# Shaping a minibinder against eIF4E

Target, eukaryotic translation initiation factor 4E (eIF4E) from Ochrophyta: MAEAHPLNSEWTMWHGDALEKDWSKKIQPICDFSTVEEFWQYFNHIPRPGKVFFDGDSKASVGPSNKVIDELSIFKKGIKPEWEDPQNRDGGCFYIRQALDPDQVDIYWQNTVLALIGETLDEKDSIAGARIVDKGKNFALYRFELWLKTADEDTVNKIRERFHECIKEGSPNFKKGHPKFEWKKHK

Starting minibinder, 87 residues: MKNYSDELLFNFAIKGIDWLLNQEDEEVTDEYAIQILLALMIYVSYKYKADKEDVLRISKRAFDEKGIDPKIQKEAFNLFIEYADSQ

The site centres on two target stretches, Arg97 to Asp103 and Lys135 to Arg143, along with Phe54. The target's Ala99, Phe139, Ala140 and Leu141 offer nonpolar surface among charged neighbours. Binder helix 2 supplies much of the contact, joined by helix 1, an acidic loop and helix 4.

All structures and binding effects described here are computed predictions, not experimental measurements. Each mutant is built on the running best, initially the starting design, and compared with it.

## 1. F12Y

Problem: Binder Phe12, in helix 1, rests against target Phe139. Is F12Y expected to enhance or reduce affinity?

Solution: It is expected to reduce it sharply, and no reliable binding arrangement emerges. The added hydroxyl may be poorly accommodated at this nonpolar contact.

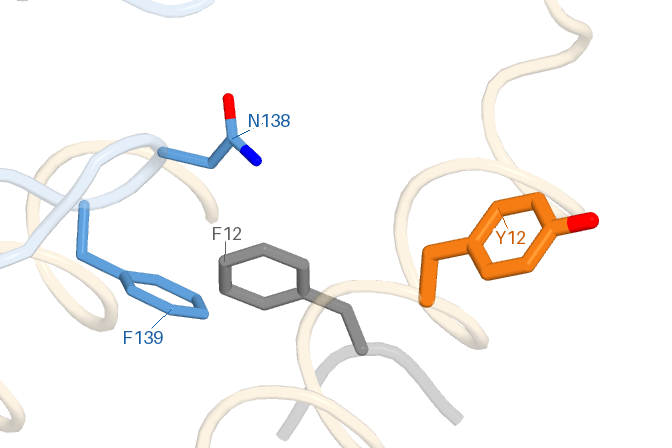
F12Y overlaid on the earlier pose near target Asn138 and Phe139, with the old side chain gray, the new one orange and target residues blue. Each close-up shows one of several predicted models, with close polar atoms joined by dashes; only those that persist from model to model count as bonds in the text.

## 2. F12K/W19Y/K66E

Problem: Binder Phe12 and Trp19 both touch target Phe139, and Trp19 also meets target Lys137. Binder Lys66, in helix 3, has no steady target partner. Is F12K/W19Y/K66E harmful or helpful?

Solution: Very harmful, the prediction suggests, leaving the binder's placement uncertain. Lost aromatic packing is plausible, but no single mutation can be blamed.

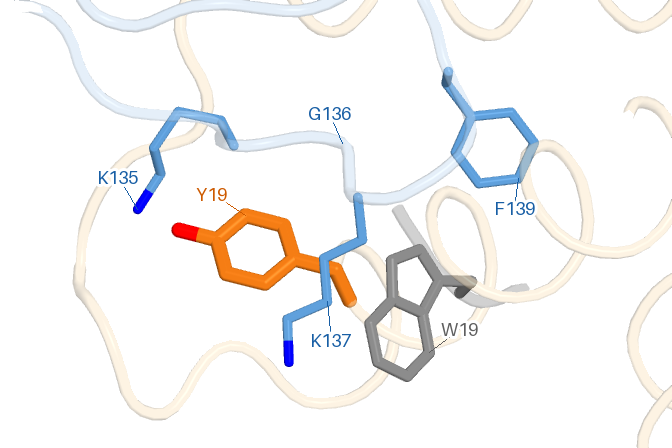
W19Y overlaid on the earlier pose near target Lys137 and Phe139.

## 3. Y43S

Problem: Binder Tyr43, in helix 2, lies against target Phe54, Asn138 and Phe139. Could Y43S boost binding?

Solution: No, predicted binding falls steeply, with no dependable pose. Serine is probably too small to cover the surface the ring spans.

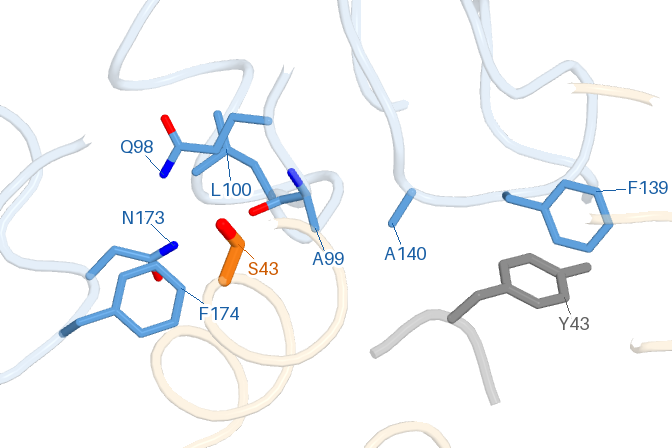
Y43S overlaid on the earlier pose near target Phe139 and Ala140.

## 4. Y43L

Problem: Leucine now replaces the same binder tyrosine beside target Phe54 and Phe139. Should Y43L raise or lower affinity?

Solution: It is expected to lower it greatly, and the complex is again uncertain. Hydrophobicity alone seems unable to replace tyrosine's reach and flat ring.

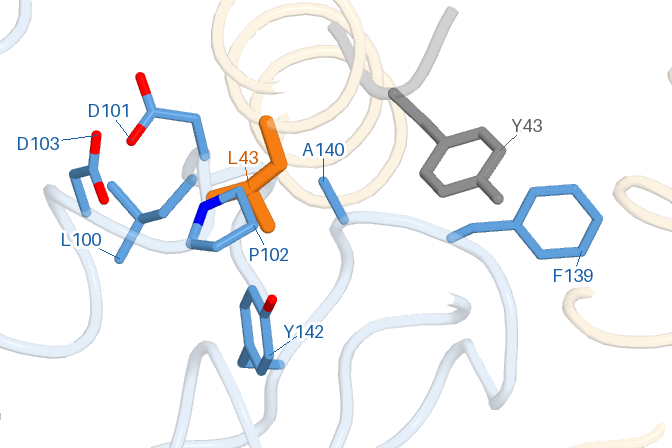
Y43L overlaid on the earlier pose near target Asp101, Phe139 and Ala140.

## 5. A39T

Problem: Binder Ala39, in helix 2, contacts target Ala99, Ala140 and Leu141. Does A39T hurt or help?

Solution: It hurts badly in the prediction, yielding no trustworthy pose. Threonine's branched side chain probably crowds a space suited to a methyl group.

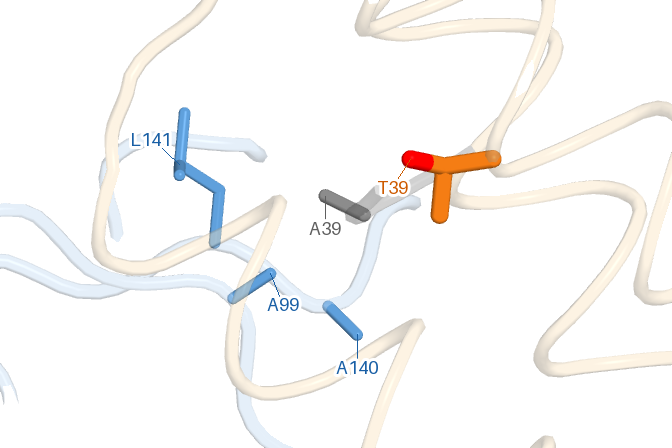
A39T overlaid on the earlier pose near target Ala99, Ala140 and Leu141.

## 6. L20A/L38Q/Y46E

Problem: Binder Leu20 touches target Phe139, and binder Leu38 touches target Ala99. Binder Tyr46 lies against target Phe54 and Asp101 through Asp103, hydrogen-bonding to the last. Could L20A/L38Q/Y46E strengthen binding?

Solution: No, modelled binding is far weaker, without a convincing complex. Reduced nonpolar contact and repulsion between glutamate and the target aspartates could both contribute, though their effects cannot be separated.

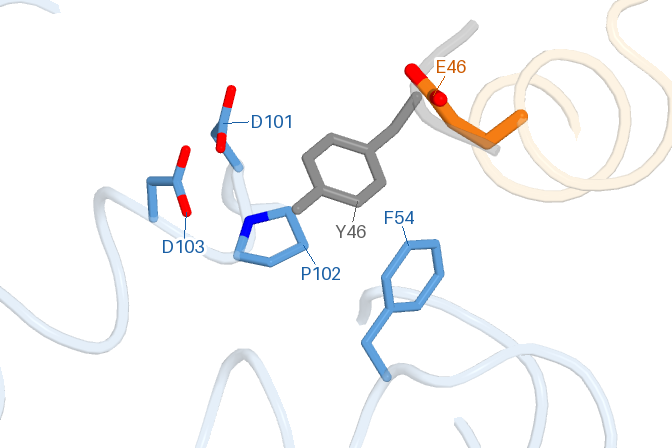
Y46E with target Phe54, Asp101, Pro102 and Asp103.

## 7. Q35H

Problem: Binder Gln35, in helix 2, leans on target Gln98 and hydrogen-bonds to the backbone of target Ala99. Is Q35H expected to be affinity-enhancing or affinity-reducing?

Solution: Expected to be strongly reducing. The binder cannot be placed reliably, perhaps because a rigid ring fits poorly where a flexible chain lay.

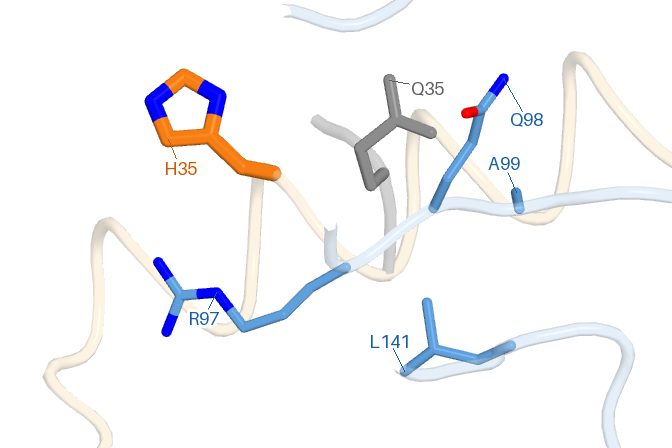
Q35H overlaid on the earlier pose near target Gln98 and Ala99.

## 8. Q35M

Problem: Methionine now replaces binder Gln35, beside target Gln98 and Ala99. Is Q35M harmful or helpful?

Solution: Very helpful, by prediction, and it becomes the running best. Met35 keeps the Gln98 contact without the backbone hydrogen bond. Binder Glu31 gains a hydrogen bond to target His178, and binder Leu79 and Tyr83 reach target Lys175 and Gln104 respectively, while binder Tyr46 releases target Asp103. A flexible, unbranched chain may fit where histidine cannot, with methionine letting the interface settle differently.

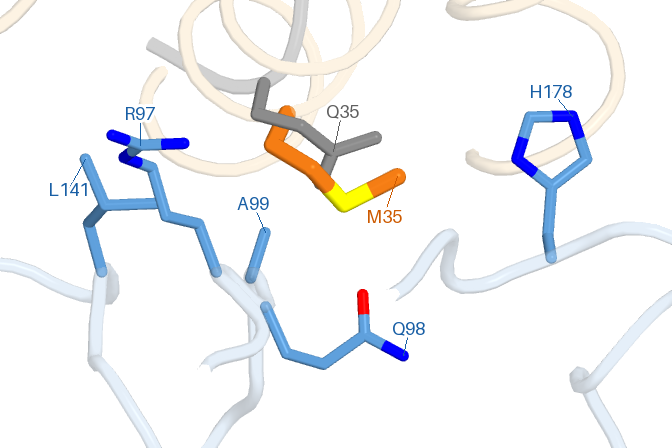
Q35M with target Gln98, Ala99 and His178.

## 9. A39I

Problem: Binder Ala39 faces the target patch around Ala99 and Leu141. Could A39I boost binding?

Solution: No, computed binding drops heavily, and no credible pose remains. Isoleucine is nonpolar yet fares like threonine, suggesting that bulk is the obstacle.

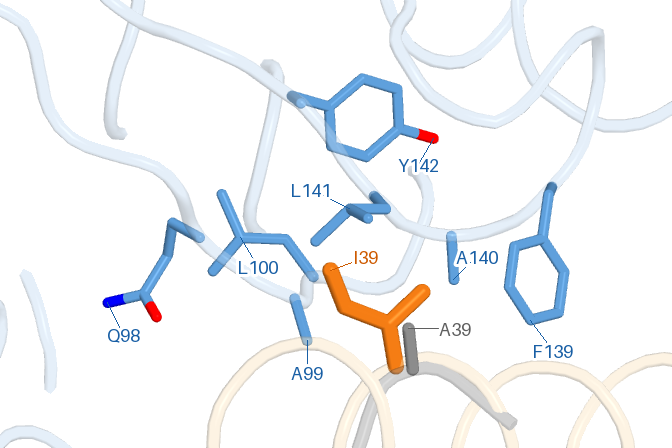
A39I overlaid on the earlier pose near target Ala99, Phe139 and Leu141.

## 10. W19F/M35Q/Q87R

Problem: In the running best, binder Trp19 touches target Gly136 and Lys137, binder Met35 touches target Gln98, and the binder's terminal Gln87 grazes target Asp101. Is W19F/M35Q/Q87R expected to enhance or reduce affinity?

Solution: It is expected to enhance it, and all three mutations carry forward. Binder Phe19 meets target Phe139, Gln35 recovers its hydrogen bond to target Ala99, and Arg87 still only brushes target Asp101. A backbone hydrogen bond between binder Glu27 and target Arg97 returns, while the links to target His178 and Lys175 disappear. Aromatic packing may help, but no mutation earns the credit alone.

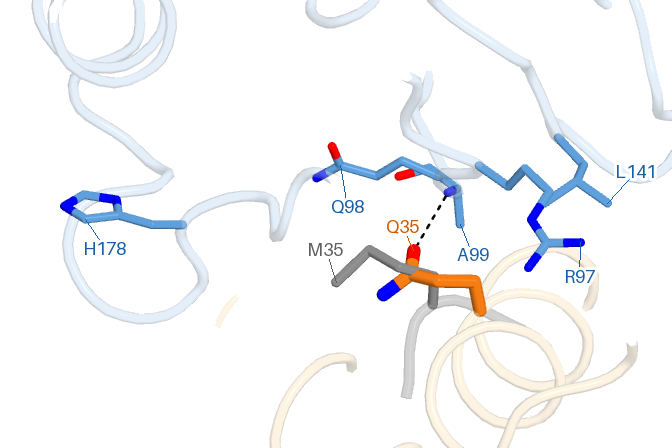
M35Q with target Arg97, Gln98 and Ala99.

## 11. Y46R

Problem: Binder Tyr46, in helix 2, covers target Phe54, Asp101 and Pro102. Does Y46R hurt or help?

Solution: It is predicted to hurt severely, leaving the pose in doubt. Despite the nearby target aspartates, ring packing seems more valuable here than charge.

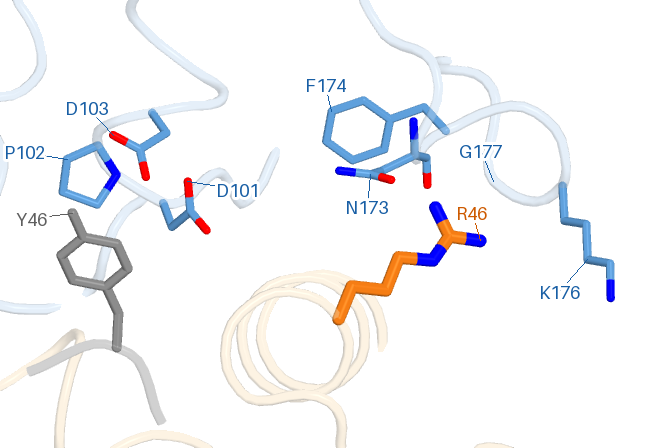
Y46R overlaid on the earlier pose near target Asp101, Pro102 and Asp103.

## 12. L38I

Problem: Binder Leu38, in helix 2, sits against target Ala99. Could L38I tighten binding?

Solution: No, predicted binding weakens. Ile38 retains that contact, binder Glu31 and Ile42 reach target Lys180 and Leu100 respectively, and binder Arg87 forms a salt bridge with target Asp101. These gains do not explain the decline.

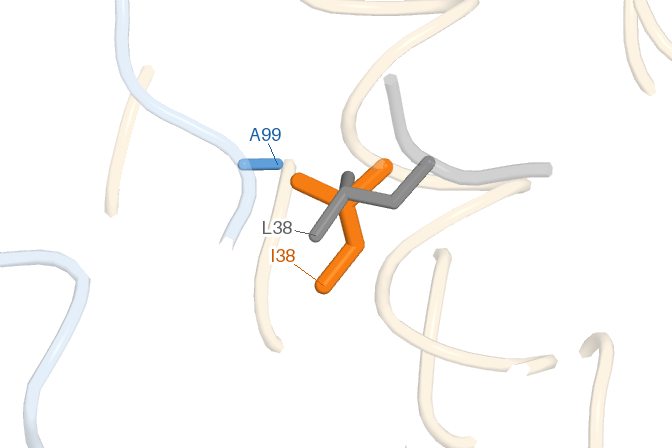
L38I with target Ala99.

## 13. L40P

Problem: Binder Leu40, in helix 2, now only skims target Phe139. Should L40P raise or lower affinity?

Solution: It is expected to raise it, and this mutant becomes the running best. Pro40 sits more fully against Phe139. Proline often disrupts helices, but its compact ring may suit this aromatic neighbour.

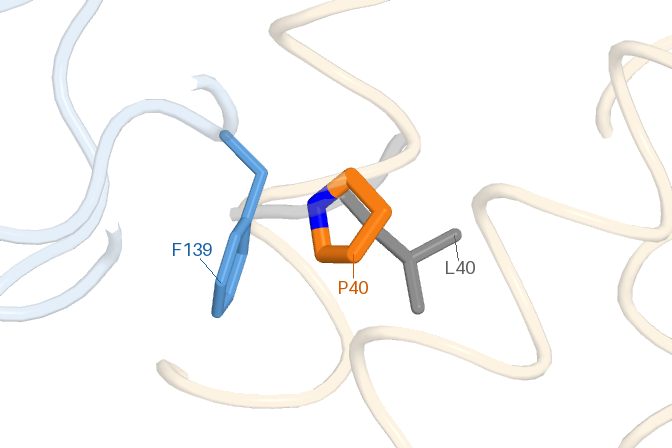
L40P with target Phe139.

## 14. D85E

Problem: Binder Asp85, in helix 4, makes no lasting target contact. Is D85E harmful or helpful?

Solution: Neither, apparently: predicted binding stays about level, and the mutation is not kept. Glutamate preserves the charge and likewise finds no steady partner, which probably explains the result.

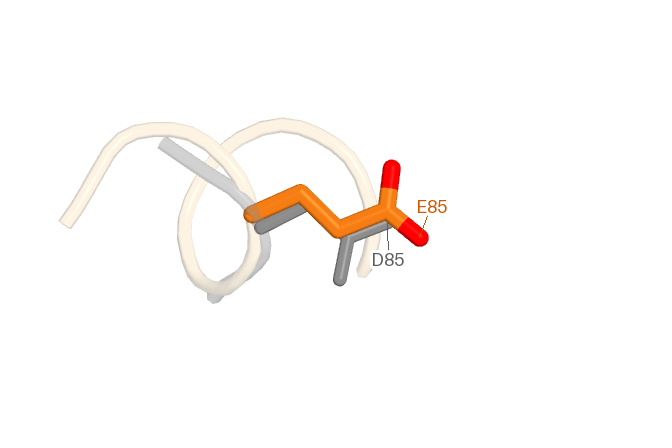
D85E, with no target residue close enough to draw.

## 15. A39L

Problem: Binder Ala39 now nestles against target Ala99, Phe139 and Leu141. Could A39L boost binding?

Solution: No, modelled binding is much weaker. Leu39 adds contact with target Ala140, and binder Tyr46 regains target Asp103. However, binder Tyr43 loses target Asn138 and Phe139, and binder Lys47 loses its packing against target Phe54. Extra bulk probably displaces its neighbours, consistent with the other substitutions here.

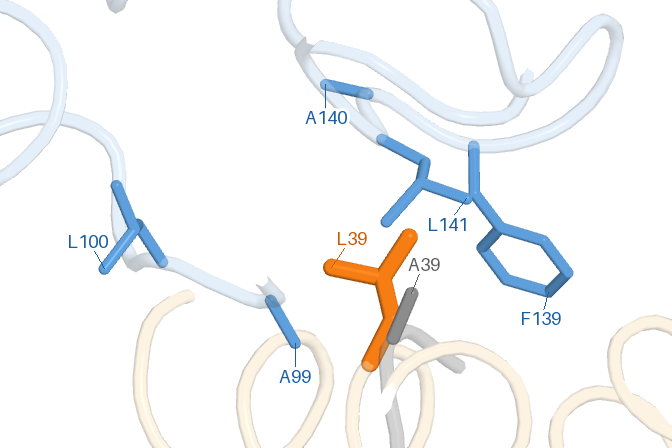
A39L with target Ala99, Phe139, Ala140 and Leu141.

## The overall best design

Mutant 13 ranks highest. It differs from the start by W19F/L40P/Q87R and is predicted to bind far better, with a confidently modelled interface.

Its sequence: MKNYSDELLFNFAIKGIDFLLNQEDEEVTDEYAIQILLAPMIYVSYKYKADKEDVLRISKRAFDEKGIDPKIQKEAFNLFIEYADSR

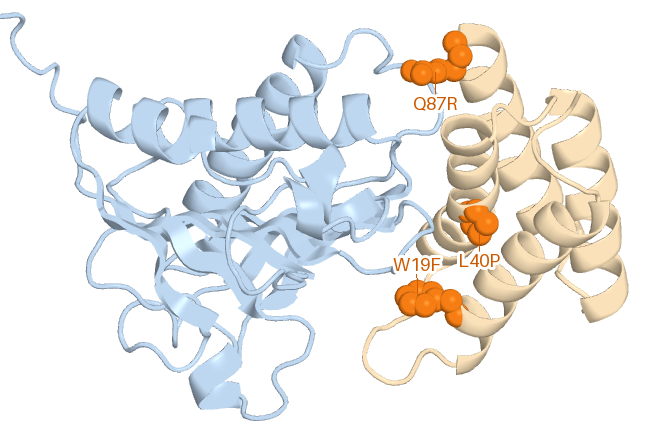
The final complex, with the target pale blue, the binder pale orange and side chains that differ from the start as orange spheres.

## What this target wants

The predictions favor nonpolar rings around target Phe139: binder Pro40, Tyr43 and Phe19, although Phe19 is tested only alongside other mutations. Phenylalanine is also preferred to tyrosine at binder position 12.

Along binder helix 2, they favor tiny alanine at 39, leucine over isoleucine at 38, and tyrosines at 43 and 46 against target Phe54. Position 35 appears to need a flexible, unbranched chain: methionine wins the direct comparison, although the best design carries glutamine.

Complementary charges complete the modelled interface, pairing binder Glu26 with target Lys135 and Arg143, binder Lys47 with target Asp55 and, in the final model, binder Arg87 with target Asp101 and Asp103. None of these pairings is tested alone.

The predictions argue against enlarging binder position 39, placing histidine at 35, or giving up the rings at 43 and 46.